Designing a minibinder against the thioesterase YigI

The surface this binder covers is a stretch of strands and loops with a short helix at one edge, where two tyrosines and a proline sit among charged and polar side chains. It belongs to YigI, a medium/long-chain acyl-CoA thioesterase from Bacillales. All structures and binding outcomes here come from computer prediction, and none comes from an experiment.

The target: MIATDFDQIRSDFETSEFFRHLGLRITRLDEEDVELYLPYKQELDNVQSTVHGGFYMSVLDTMMGLKIRQLGFEAPVTIQMQTQFLKPLIGESMTARAALINQNRSTVLIEGKLFNQAGELIGYSTATFKVSNTRK

The 85-residue starting binder: SSERERRERFFQNIIRAHVEAVAEYLEKKGVKLTKRERNQIIDAVVEKVFNAVMSGKLKFDPGQDKENYQMLKKLFLEELERVRQ

The predicted pose of the binder on its target:
Amino acid sequence: MIATDFDQIRSDFETSEFFRHLGLRITRLDEEDVELYLPYKQELDNVQSTVHGGFYMSVLDTMMGLKIRQLGFEAPVTIQMQTQFLKPLIGESMTARAALINQNRSTVLIEGKLFNQAGELIGYSTATFKVSNTRK
Amino acid sequence: SSERERRERFFQNIIRAHVEAVAEYLEKKGVKLTKRERNQIIDAVVEKVFNAVMSGKLKFDPGQDKENYQMLKKLFLEELERVRQ
Repeated sequence: MIATDFDQIRSDFETSEFFRHLGLRITRLDEEDVELYLPYKQELDNVQSTVHGGFYMSVLDTMMGLKIRQLGFEAPVTIQMQTQFLKPLIGESMTARAALINQNRSTVLIEGKLFNQAGELIGYSTATFKVSNTRK
Repeated sequence: SSERERRERFFQNIIRAHVEAVAEYLEKKGVKLTKRERNQIIDAVVEKVFNAVMSGKLKFDPGQDKENYQMLKKLFLEELERVRQ
């Protein structure tokens, strides 16, 4: 089968305990794009900056891995990730998106972005992932 | 028609995400829900909110996430009471 199985990708992520623990929802997943949403979590209103940093990195890593799968690559594994923590998330929902920067035979360079409800960039990453070579 | 349907489905999914976050919070605070009750209540609240917004009787304004949360919590608890009669 040469077509990407978006139902399988959705299932792979939504049945993951870690994905569910983060509270993430897949709000778009099709041949053109993918998007994650985090509805307002009352628990995050009382967080330290350290908790925000780790949480942002976890969401960004998940977002970028999902984007890699949406693009048709398999088995993404994070090699390196660099993150900028730009604004806190307090009292708000969050949207996450990602985009491919470059690809080689077995590696993918990707960027991930977190936005608050005002559309401001609150977190930004670039990362290199190892992927399985599922291409011909 | 399919663009309108996609936008409405997307909006329903956003409402659902917020209602699920309320359910998770209430469960953390000790409200005990069976899986059947949880799904039934979430579905009912999503439908009620979606219909009220589409008819102009309710706002679900993304800039009002705390207010939306409190409204959804009230509706969730009302529906829980109704289901357990």

At the start, the binder's first helix runs across the target's R25, Y37 and P39, while its third helix meets Y40, Q42, D45 and S93. Each round mutates the best design so far, called the template, and is compared with it.

Round 1. A to Q at position 21 is predicted to be harmful. The binder's A21, in the first helix, rests against the target's P39, and with glutamine there the complex can no longer be modelled with confidence. The likely reason is that the gap fits a methyl group and little more.

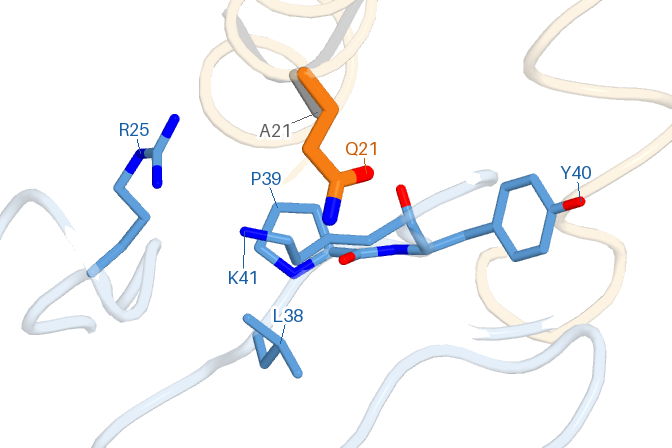
A to Q at position 21, overlaid on the template's pose near the target's R25, P39 and Y40, with the old side chain gray, the new one orange and target residues blue. Throughout, dashed lines are the polar contacts of just the one model drawn; the text counts only contacts that most of the models share.

Round 2. H to V at position 18, together with E to S at position 24, is predicted to be deleterious. In the template, H18 hydrogen bonds to the target's Y37 and lies against Y37 and P39, while E24 forms a salt bridge with the target's R25. The variant has no reliable placement. Valine cannot make that hydrogen bond and serine has no charge, so either mutation could be responsible.

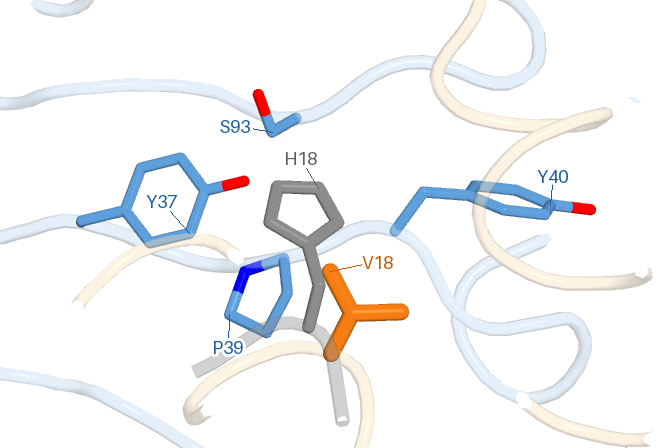
H to V at position 18, with the target's Y37, P39, Y40 and S93.

Round 3. For H to L at position 18, the prediction is a harmful effect. Leucine offers similar bulk but no polar atom for the target's Y37, and the binding mode becomes uncertain. Hydrophobic contact alone appears insufficient here.

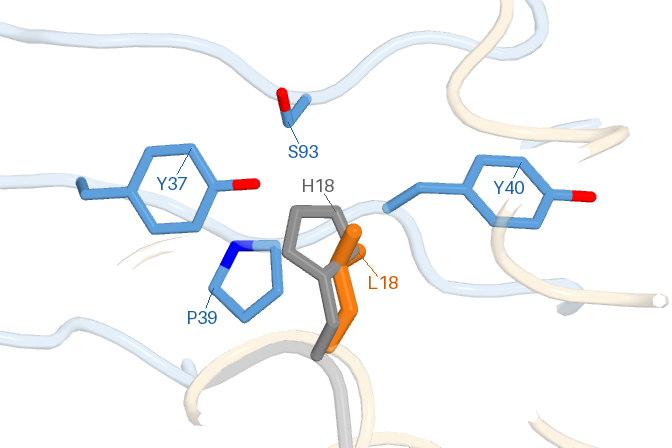
H to L at position 18, beside the target's Y37 and P39.

Round 4. A to F at position 21 is predicted to be deleterious. Aromatic rings often stack well on proline, yet swapping the small contact with the target's P39 for a ring leaves no dependable complex. Since polar glutamine also fares badly, size is probably the problem.

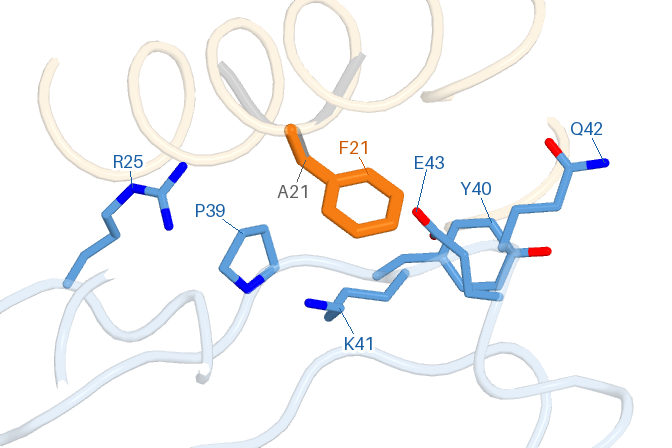
A to F at position 21, placed on the template's pose near the target's P39, K41 and Q42.

Round 5. Combining A to L at position 21 with D to E at position 65 is predicted to be harmful. The binder's D65, in the third helix, touches the target's Y40 and hydrogen bonds to both the backbone and side chain of S93. No trustworthy arrangement emerges for the variant. Glutamate may overreach S93, but leucine crowding the target's P39 could explain the result by itself.

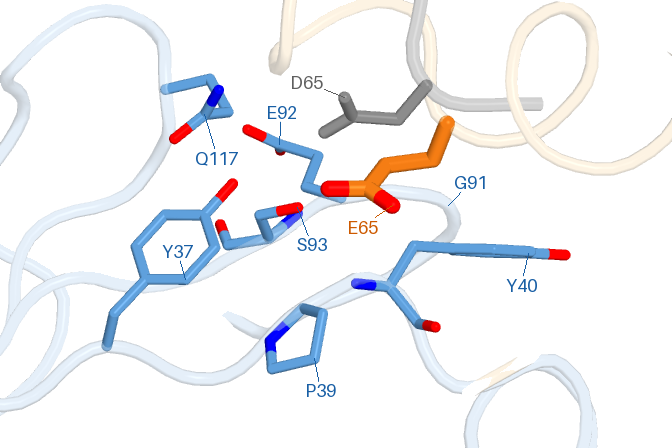
D to E at position 65, overlaid on the template's pose by the target's Y40, S93 and Q117.

Round 6. H to T at position 18 comes out as deleterious in the prediction. The histidine's contacts with the target's Y37 and P39 give way to an uncertain docking. Threonine has a hydroxyl, but it may be too short to reach Y37, and its branched shape is a poor fit for a helix.

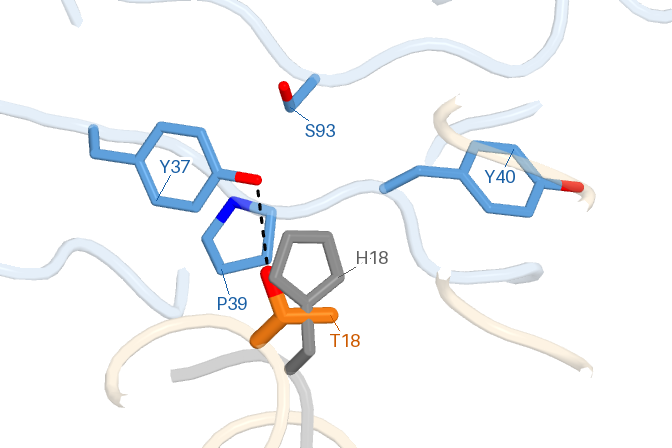
H to T at position 18, near the target's Y37, P39 and Y40.

Round 7. Y to F at position 25 is predicted to be neutral. Both rings lean on the target's Q42 from the first helix, so the hydroxyl seems dispensable. The template keeps its tyrosine.

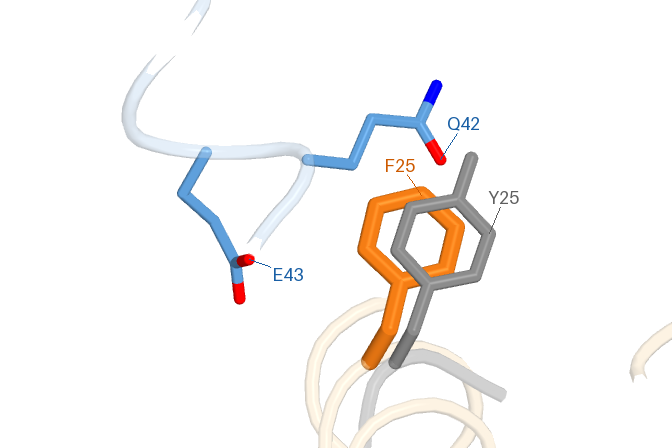
Y to F at position 25, with the target's Q42 and E43.

Round 8. H to N at position 18 is predicted to be highly beneficial, and this variant becomes the template. Asparagine keeps the hydrogen bond to the target's Y37 while giving up the ring's packing against Y37 and P39. The binder's A17 also loses touch with P39, but new contacts appear earlier in the helix: R6 forms a salt bridge with the target's E32, F10 meets E35, and N13 hydrogen bonds to the backbone of T27. Perhaps a compact amide preserves the bond that valine, leucine and threonine cannot supply, while letting the helix settle along the strands.

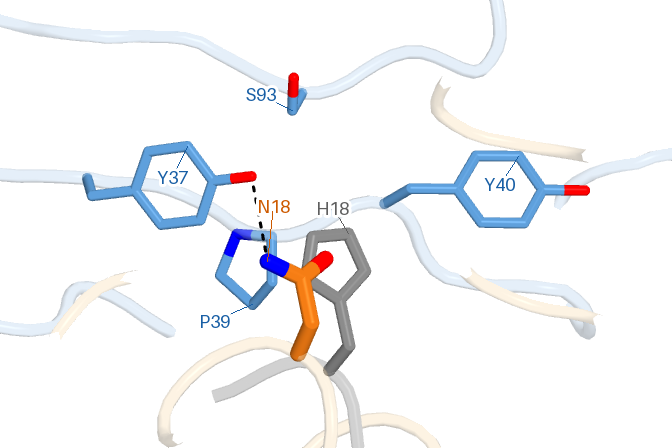
H to N at position 18, alongside the target's Y37, P39, Y40 and S93.

Round 9. D to L at position 65 is predicted to be severely harmful. In this template, D65 nestles against the target's Y40, S93 and Q117, hydrogen bonding to S93 and, through its own backbone, to Q117. With leucine, the binder finds no convincing position. A hydrocarbon side chain in this polar spot would leave S93 without its partner.

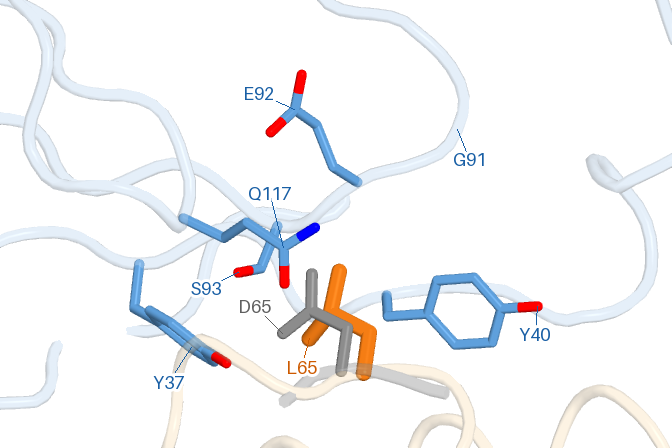
D to L at position 65, laid onto the template's pose among the target's Y40, S93 and Q117.

Round 10. F to Y at position 10 plus Y to W at position 69 is predicted to be helpful, and both are carried forward. Y10 keeps the ring's contacts with the target's T27 and E35 and adds a hydrogen bond to E35. W69, in the third helix, covers the target's Y40 and Q42 as the tyrosine did, with a broader ring. Elsewhere, the binder's N18 now packs against Y37, and its K73 loses a hydrogen bond to Q42. Either mutation, or both, may account for the gain.

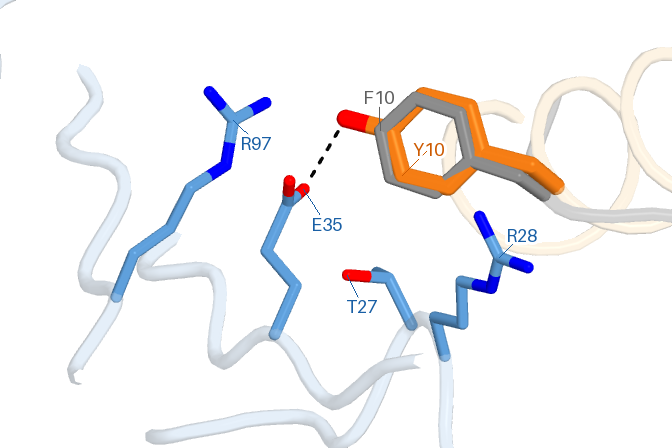
F to Y at position 10, next to the target's T27, R28 and E35.

Round 11. A harmful effect is predicted for D to S at position 65. Serine still touches the target's Y40 and hydrogen bonds to Q117, and the backbone of the binder's G63 gains a bond to Q117 too. The bonds to the target's S93 are gone, however, and these other contacts apparently do not make up for them.

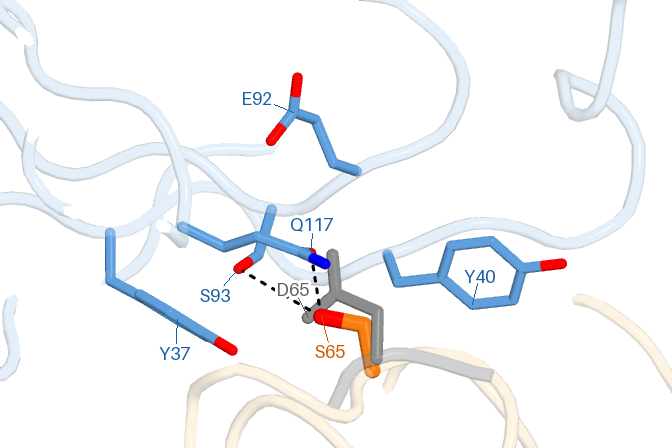
D to S at position 65, with the target's Y40, S93 and Q117.

Round 12. W to K at position 69 is predicted to be strongly deleterious. The tryptophan lies across the target's Y40 and Q42, and with lysine the model cannot settle on a complex. A flexible, charged chain is probably a poor substitute for the flat surface that tyrosine and tryptophan both provide.

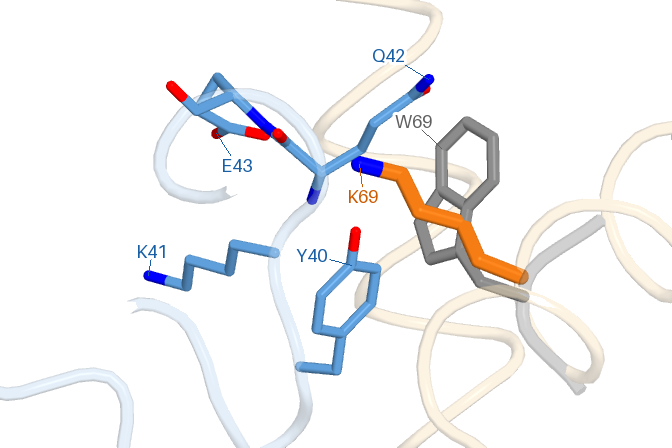
W to K at position 69, overlaid on the template's pose near the target's Y40 and Q42.

Round 13. E to R at position 20, paired with A to N at position 21, is predicted to be very harmful. The template's E20 forms a salt bridge with the target's R25, and A21 sits against P39; the variant's placement is unreliable. Arginine would face a like charge and asparagine would add bulk to a tight spot, but their effects cannot be separated.

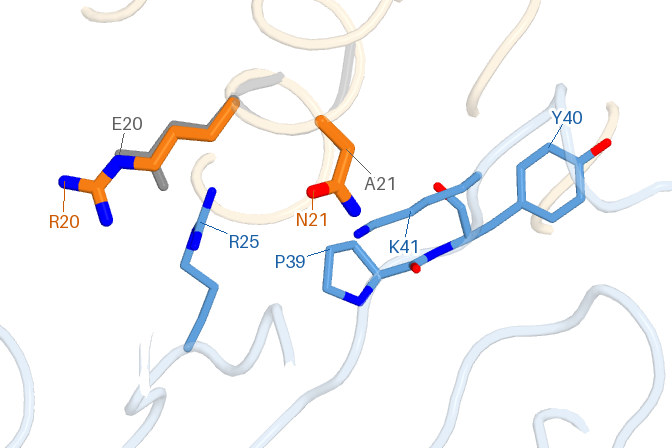
E to R at position 20 and A to N at position 21, set on the template's pose by the target's R25 and P39.

Round 14. D to N at position 65 is predicted to be deleterious. Although nearly the same shape as aspartate, asparagine loses the bonds to the target's S93, touching Y40 and hydrogen bonding to Q117 much as serine does. The binder's N18 also stops packing against Y37. This suggests that S93 needs the carboxylate, whose oxygens can both accept hydrogen bonds.

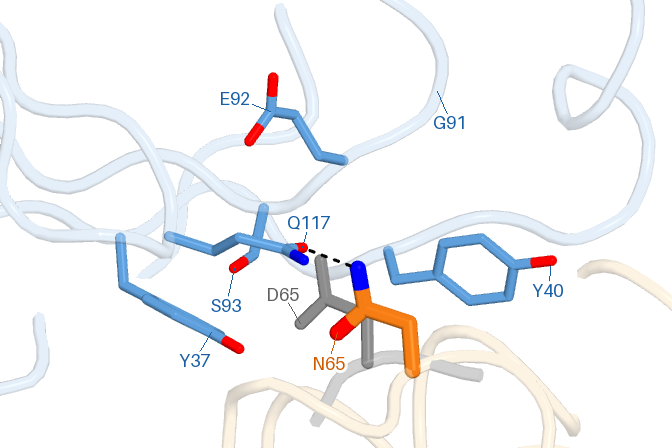
D to N at position 65, beside the target's Y40, S93 and Q117.

Round 15. With E to F at position 24, the predicted effect is harmful. The salt bridge to the target's R25 disappears, and the ring makes no lasting contact in its place. The negative charge is probably what makes this position useful.

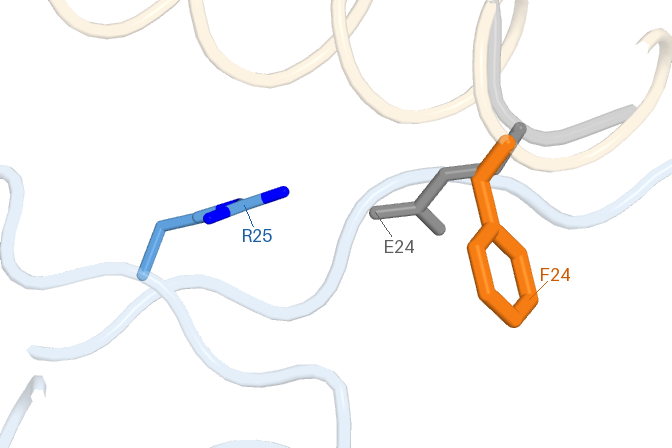
E to F at position 24, with the target's R25.

Round 16. Y to R at position 10 is predicted to be beneficial, giving a new template. Arginine lets go of the target's T27 but stays against E35, replacing a hydrogen bond with a salt bridge, which plausibly drives the gain. The binder's A17 regains P39 and its W69 adds a hydrogen bond to Q42, while its K66 loses a salt bridge to D45. The binder's R6 also shifts from the target's E32 to R28, a like charge.

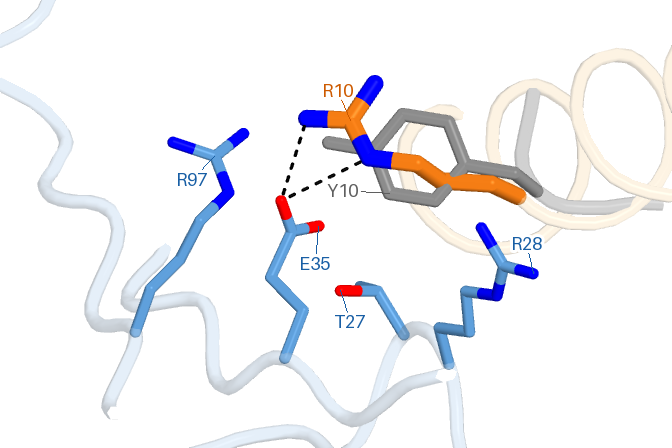
Y to R at position 10, near the target's T27, R28 and E35.

The best design overall carries R10, N18 and W69. It has a confidently modelled interface and is predicted to bind far better than the starting binder.

Its sequence: SSERERRERRFQNIIRANVEAVAEYLEKKGVKLTKRERNQIIDAVVEKVFNAVMSGKLKFDPGQDKENWQMLKKLFLEELERVRQ

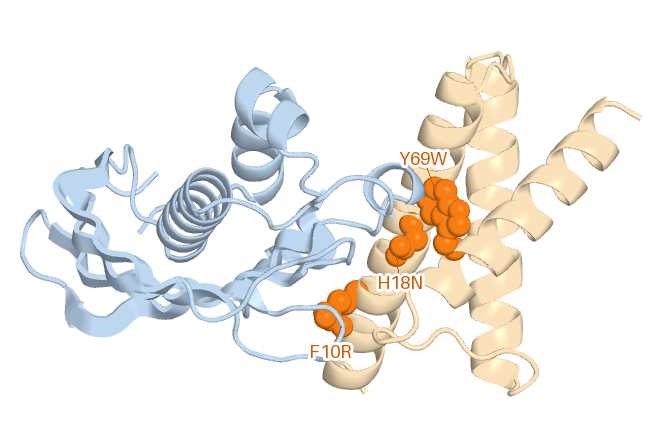
The final complex, with the target pale blue, the binder pale orange and the side chains that differ from the start as orange spheres.

So what does this target want? Along the binder's first helix, the predictions favor arginine at 10 to pair with the target's E35, asparagine at 18 to hydrogen bond with Y37, and a small alanine at 21 against P39. They also favor acidic residues facing R25, with clearer evidence at 24 than at 20, which was only changed in a pair. Tyrosine and phenylalanine serve equally at 25. On the third helix, they favor aspartate at 65 for the target's S93 and an aromatic ring at 69 over Y40 and Q42, though tryptophan's advantage over tyrosine was never isolated.

The predictions argue against extra bulk at 21, leucine or threonine at 18, trading the charge at 24 for a ring, lysine at 69, and replacing the aspartate at 65, even with its close relative asparagine.